Target: DUF3783 domain-containing protein from Clostridiaceae

Target sequence: MSRRSIIVFGFNDVEKSKLKAIANKYRSETIIIENNMMNLKMEEIVHGLKLNKSMIEGKKENLINEKVILFNDFKEEDLNKIIGDIRVCKDLNCILAVVTPTSINWTFEYLVYHLIEEREWFKNNNQ

Starting minibinder: ERIEKLLKKFAESGSPIWRRFIKKYGLNPEDPDSPEFLEKFKEFLKYLKENKPYFYAQVLSLLQ

Co-folded model of the target and the binder:
């Protein structure tokens, strides 16, 4: 059975500790994505399958230089609250998004590029 | 009820996503009380959740 989780990428150790503390408030796991996990499917990540088996592509070049937090299995009320808690911490400025029935079938890398496209549209149309 | 509150905040937000909502469904922004607005907003939230997860998070955060 899947559990509520946040999936985080691009943060340093201090920031990760803050995110774990925030997630614990919502009884949420924190799943940390490392550079060698870019090709994992979101389904594998959220179900915790073989995340510590990082031998597959340990030296692969990673072109993504973004901080990302993905929310899995949050009800809308709690999602709104945890986003607010994260935004209080200015050093946690990042891309925020939900894992969806569509994105669950995507790799982490593909999802992040999709989110970057959404953010660029938002920035370019913010008048 | 909660959706109705979110729709009101979304309409007042100045968000560029609002213009995308209006354009997608051919809505008249000067007739916001129509039952069509609320029905299409629910449809839009489902669409965002499935296809535009960044936008979805942006819209939901308006209830803060």
């Amino acid at each position: 059975m899947s559990r509520r989780s946040i999936i985080v990428f691009g943060f340093n150790d201090v920031e990760k500790s803050k995110l774990k503390a925030i997630a614990n408030k919502y009884r949420s796991e924190t799943i940390i994505i490392e550079n060698n996990m870019m090709n994992l499917k979101m389904e594998e990540i959220v179900h915790g399958l073989k995340l510590n088996k990082s031998m597959i592509e340990g030296k692969k070049e990673n072109l993504i230089n973004e901080k990302v937090i993905l929310f899995n299995d949050f009800k809308e009320e709690d999602l709104n609250k945890i986003i607010g808690d994260i935004r209080v911490c200015k050093d946690l400025n990042c891309i925020l998004a939900v894992v969806t029935p569509t994105s669950i079938n995507w790799t982490f890398e593909y999802l992040v590029y999709h989110l970057i496209e959404e953010r660029e549209w938002f920035k370019n149309n913010n008048q | 009820e909660r959706i109705e509150k979110l729709l009101k905040k979304f309409a007042e937000s100045g968000s560029p996503i609002w213009r995308r909502f209006i354009k997608k469904y051919g809505l008249n922004p000067e007739d916001p009380d129509s039952p069509e607005f609320l029905e299409k907003f629910k449809e839009f939230l489902k669409y965002l959740k499935e296809n535009k997860p960044y936008f979805y998070a942006q819209v939901l955060s308006l209830l803060q």

Everything said here about structures and binding comes from computed predictions, not measurements.

## Mutant 1

Q: What does R19A+K52Y do to the starting binder?

A: It is predicted to weaken binding, so the starting design stays. Binder R19, in helix 2, hydrogen-bonds to the backbone of target N125, which alanine's side chain cannot do. The binder's loop residue K52 lies against target E118, and tyrosine removes its complementary charge. The mutant cannot be placed reliably, so either loss may matter.

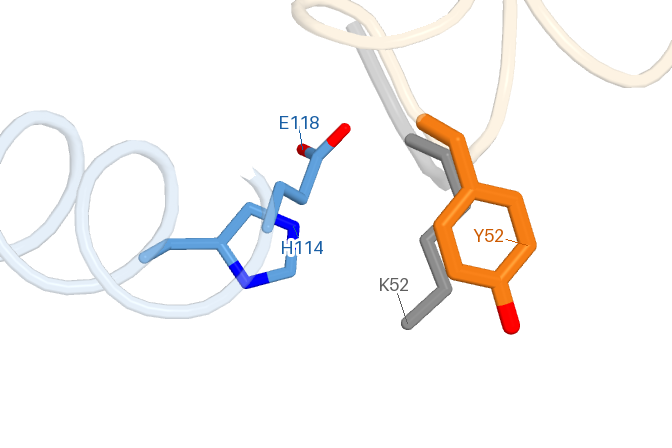
K52Y near target H114 and E118, with the old side chain gray, the new one orange and target residues blue. Throughout, dashed lines are the polar contacts of just the one model drawn; some don't hold up in repeat predictions, and the text doesn't count them.

## Mutant 2

Q: How does Y54F+L63A fare?

A: Predicted affinity holds steady, and neither mutation is kept. In binder helix 4, F54 retains tyrosine's contacts with target I95, E118, R119 and F122, suggesting that the hydroxyl is dispensable. Binder position 63, in the tail, only grazes target N80 as either leucine or alanine.

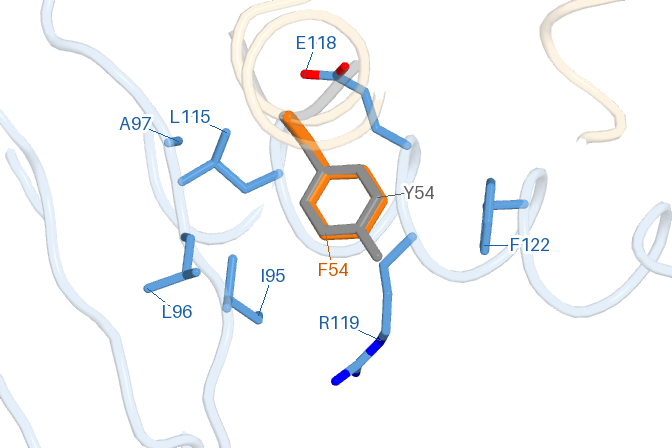
Y54F among target I95, E118, R119 and F122.

## Mutant 3

Q: What happens with L63F?

A: Predicted binding is about the same, and the binder keeps L63. The larger ring rests more fully against target N80, but covering this polar residue from the tail seems to add little.

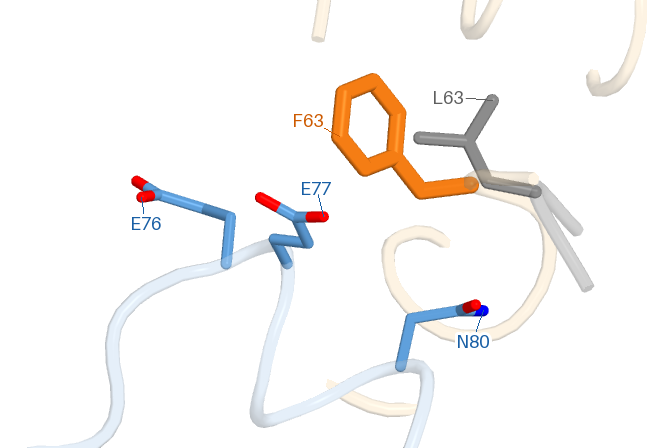
L63F near target E76, E77 and N80.

## Mutant 4

Q: What is the effect of P53E+F55Y?

A: Predicted affinity falls, and the pair is dropped. Binder P53 begins helix 4 against target V98 and L115, a nonpolar patch likely to suit a charge poorly. Binder F55 contacts target E118 and W121, where tyrosine adds a hydroxyl to accommodate. No dependable bound model emerges to separate the effects.

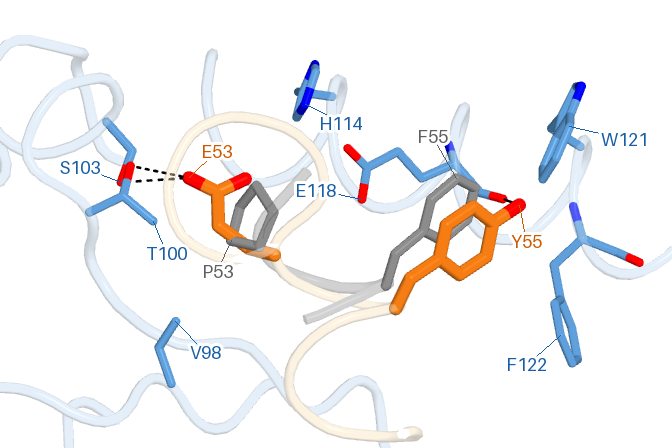
P53E+F55Y with target V98, H114, E118 and W121.

## Mutant 5

Q: What does L60I change?

A: It is predicted to strengthen binding and becomes the best design so far. In binder helix 4, L60 touches target L79 and makes a backbone hydrogen bond to target N80. Isoleucine keeps both and adds side-chain contact with target E76 and N80, so branching nearer the backbone probably fits this surface better. Binder R2 also gains a salt bridge with target E77.

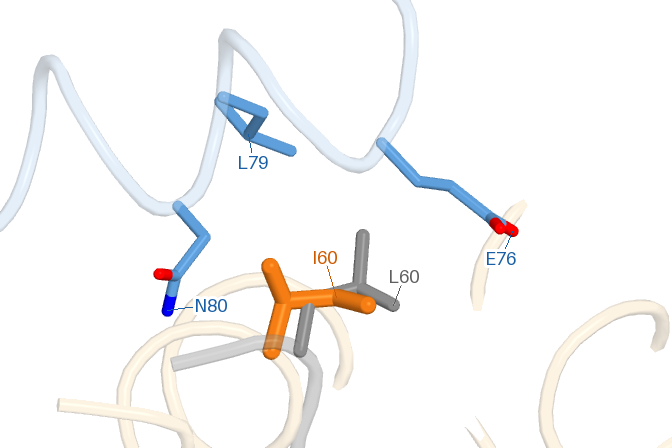
L60I beside target E76, L79 and N80.

## Mutant 6

Q: How does R2D+F55E compare with the L60I design?

A: Predicted binding weakens, so neither mutation is adopted. In binder helix 1, aspartate replaces the arginine paired with target E77. At binder position 55, glutamate replaces a ring lying against target E118 and W121. Both put negative charge near an acidic target residue, though repulsion is only an inference because the binding arrangement is uncertain.

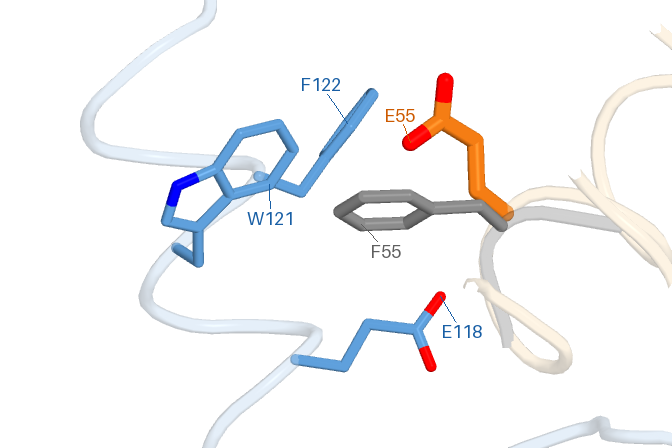
F55E near target E118, W121 and F122.

## Mutant 7

Q: What follows from K49I+Y56Q?

A: Predicted affinity falls sharply, and the L60I design remains. Binder K49, in helix 3, only brushes target V98 and T100. Binder Y56, in helix 4, hydrogen-bonds to target E76 and covers target L79 and V98. Losing that ring is a plausible cause, but the mutations come together and yield no trustworthy complex.

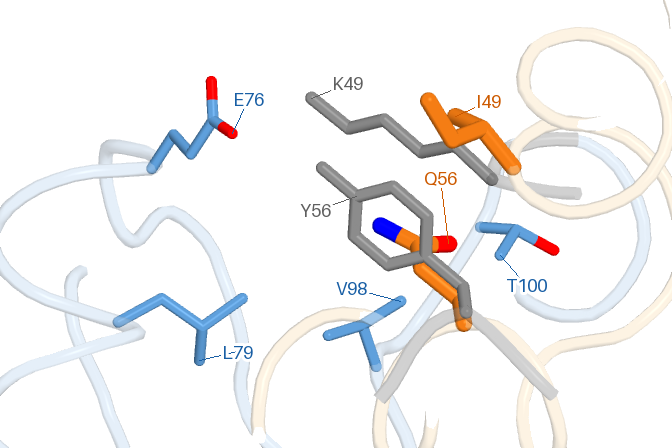
K49I+Y56Q with target E76, L79, V98 and T100.

## Mutant 8

Q: What does P16A+Y54A do?

A: The pair is predicted to weaken binding greatly and is discarded. Binder P16, in helix 2, meets target W121, F122, N125 and N126, while binder Y54 sits among target I95, E118, R119 and F122. Alanines offer less surface at both sites, and the model no longer finds a convincing fit. This mutant alone cannot apportion the loss.

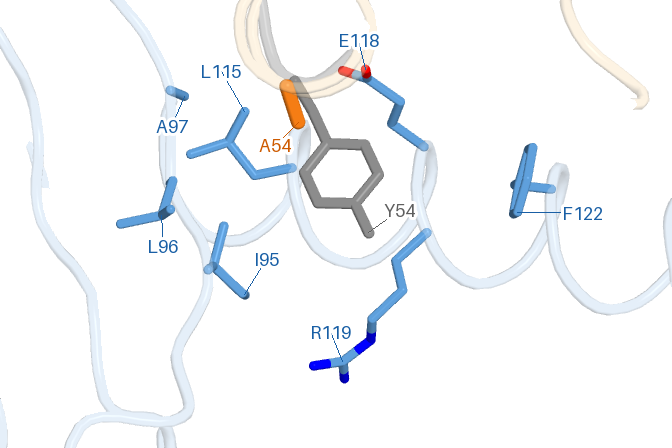
Y54A among target I95, E118, R119 and F122.

## Mutant 9

Q: How does R20L+A57T turn out?

A: Predicted affinity rises, and both mutations join L60I in the best design so far. In binder helix 2, L20 keeps arginine's contact with target W121, offering that ring a nonpolar partner. In helix 4, T57 extends alanine's contact with target L96 to A97 and hydrogen-bonds to the backbone of target V98. Binder K49 gains a backbone hydrogen bond to target T100, while binder P53 loses touch with V98. Either mutation could supply the gain.

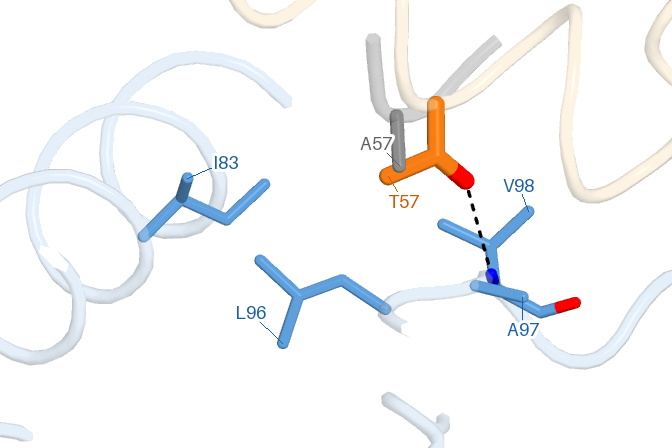
A57T beside target I83, L96, A97 and V98.

## Mutant 10

Q: What comes of R2F+F55L?

A: The pair is predicted to strengthen binding, making this the best design so far. Binder R2 touches only target E77, whereas F2 spreads across E76, E77 and N80. Binder L55 keeps the backbone hydrogen bond to target E118 and the contact with W121, trading side-chain contact with E118 for F122.

Binder P53, Y56 and T57 pick up contacts with target V98, L79 and I83, respectively, while the hydrogen bonds gained in mutant 9 disappear. Better nonpolar fit may outweigh them, though neither mutation can be credited alone.

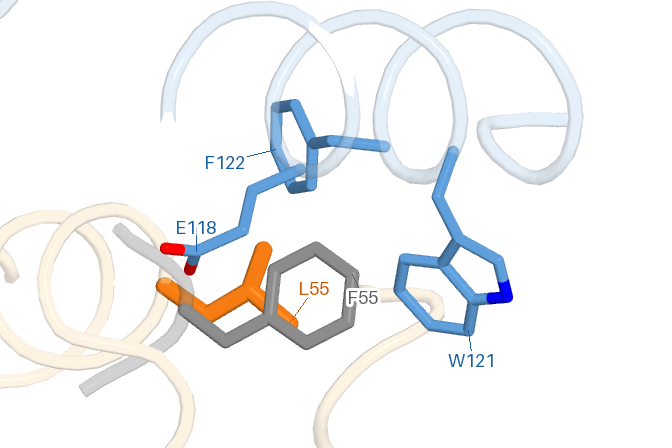
F55L near target E118, W121 and F122.

## Mutant 11

Q: What is the effect of I3L?

A: Predicted affinity is essentially unchanged, so the binder keeps I3. This helix 1 residue has no lasting contact with the target, and leucine only skims target E76.

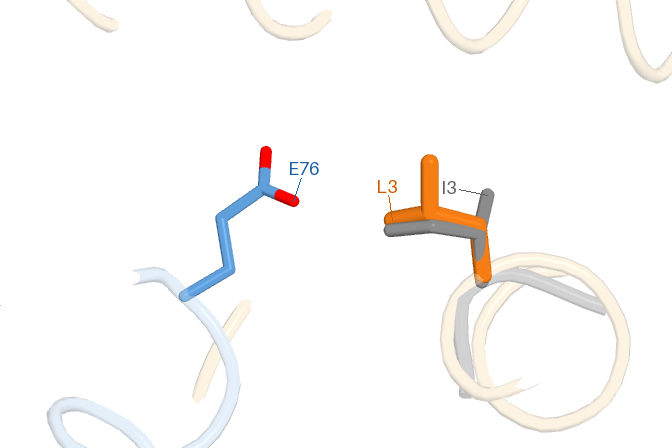
I3L near target E76.

## Mutant 12

Q: And I3L+S61G?

A: Predicted binding again stays level, and neither mutation is carried forward. Binder L3 still just brushes target E76. In binder helix 4, S61 touches target I83 and hydrogen-bonds to R87. Glycine loses the I83 contact but bonds to R87 through its backbone, which may explain why the side chain is expendable.

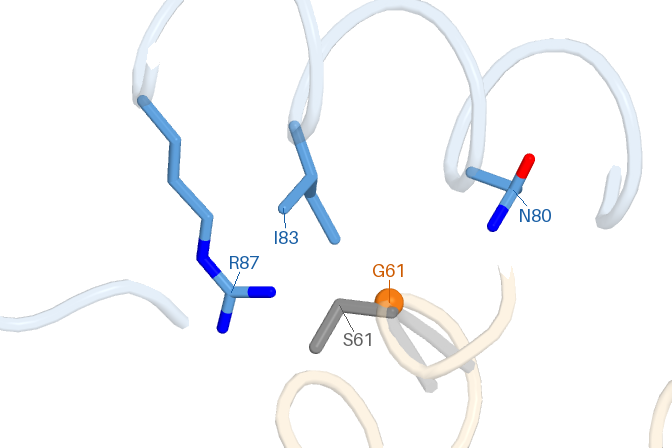
S61G near target N80, I83 and R87.

## Mutant 13

Q: What happens with F2M?

A: It is predicted to weaken binding, and the binder retains F2. The ring covers target E76, E77 and N80, whereas methionine only grazes the glutamates. Binder Y56 gains a hydrogen bond to E76, but binder P53, I60 and S61 lose contact with target H114, E76 and I83, respectively. A broad, rigid ring may help seat the wider interface.

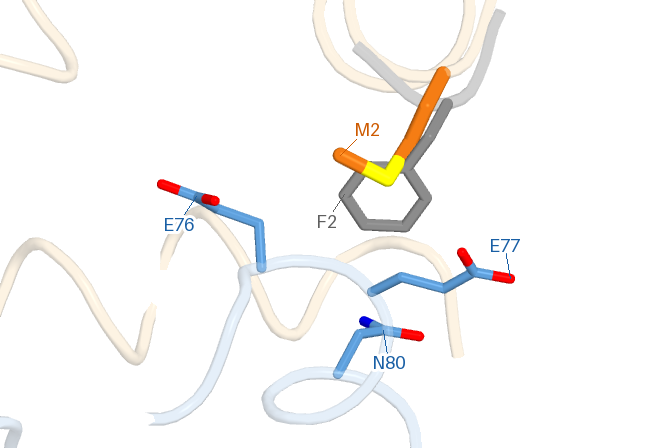
F2M beside target E76, E77 and N80.

## Mutant 14

Q: How does P53H+Y56N fare?

A: Predicted affinity drops steeply, and both mutations are left behind. Binder P53 nestles against target V98, H114 and L115, and binder Y56 covers target L79 and V98. A bulkier histidine and a small, polar asparagine probably match these largely nonpolar surfaces poorly, although no reliable complex shows which matters more.

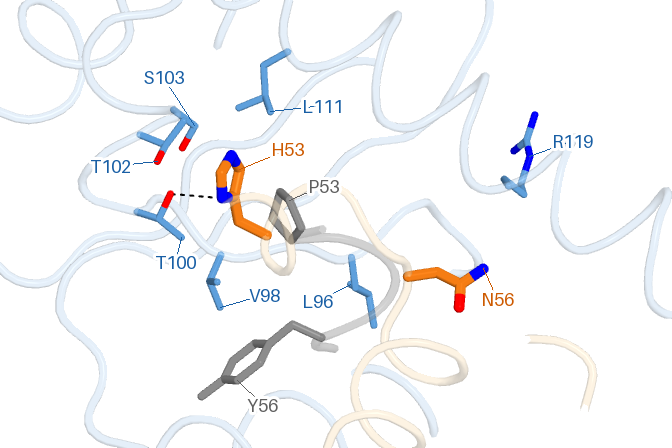
P53H+Y56N with target L96, V98, T100 and L111.

## Mutant 15

Q: What does L55E+Q58E do?

A: Predicted binding becomes far weaker, and the pair is not kept. In binder helix 4, Q58 hardly reaches target R87 and F122, while E58 forms a salt bridge with R87. However, binder E55 loses leucine's contact with target W121 and brings like charge close to E118. Binder P16 also loses target W121 and N125, and binder R19 its bond to N125. Repulsion and lost packing plausibly outweigh the salt bridge.

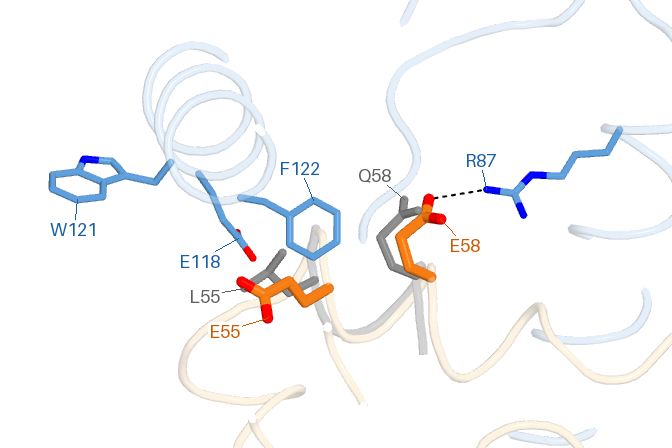
L55E+Q58E with target R87, E118, W121 and F122.

## Mutant 16

Q: What results from I60L+Q64R?

A: Predicted affinity falls, leaving mutant 10 in place. Binder L60 keeps target E76 and L79 but loses side-chain contact with N80, consistent with mutant 5. The binder's terminal Q64 hydrogen-bonds to the side chain and backbone of target N80 and touches G84, while arginine makes no stable contact. Both mutations loosen the hold on N80, so both may contribute.

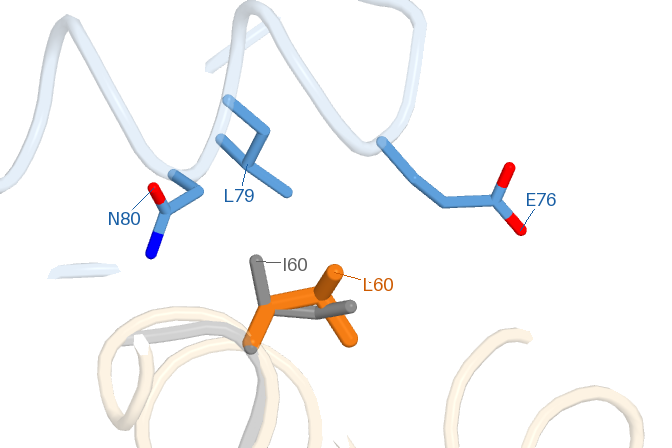
I60L beside target E76, L79 and N80.

## Mutant 17

Q: What does P16A do alone?

A: Predicted affinity stays about level, and the binder keeps P16. Alanine loses target F122 but still touches W121, N125 and N126, adding a backbone hydrogen bond to N126. This points to Y54A as the likelier cause of mutant 8's predicted loss, although the surrounding design has since changed.

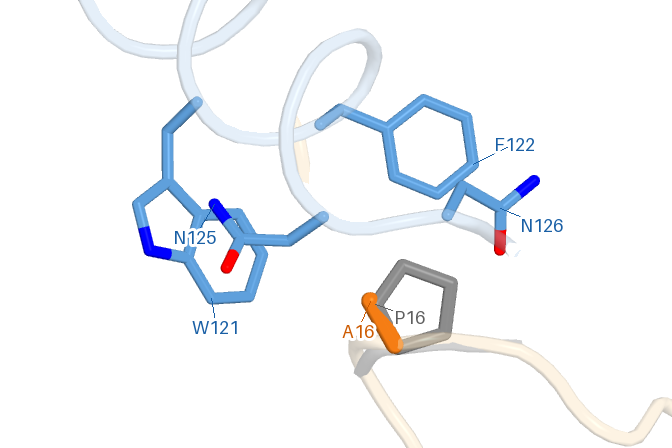
P16A near target W121, F122, N125 and N126.

## The overall design

The best design overall is mutant 10, carrying R2F+R20L+A57T+F55L+L60I. It has a confidently modelled interface and is predicted to bind far more strongly than the starting binder.

Final sequence: EFIEKLLKKFAESGSPIWRLFIKKYGLNPEDPDSPEFLEKFKEFLKYLKENKPYLYTQVISLLQ

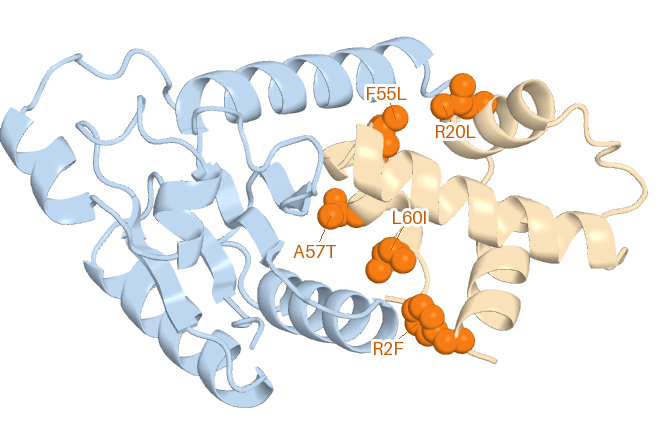
The final complex, with the target pale blue, the binder pale orange and side chains that differ from the start as orange spheres.

## What this target wants

The predictions favor an interface carried by binder helix 4: compact proline at 53 against target V98 and L115, an aromatic ring at 54 against I95 and F122, leucine at 55 against W121 and F122, and tyrosine at 56 over L79 and V98. Threonine at 57 suits target L96 and A97, and isoleucine at 60 fits E76, L79 and N80.

Around this core, they favor binder F2 across target E76, E77 and N80, binder L20 against target W121, and binder Q64 bonded to target N80. Support is most direct for F2 and I60, since most other preferences rest on paired mutations. Binder positions 3, 16, 61 and 63 tolerate the substitutions tried.

The predictions argue against acidic residues at binder positions 2 and 55, near the target's glutamates, against charged or bulky polar residues at 53, and against giving up the rings at 54 and 56.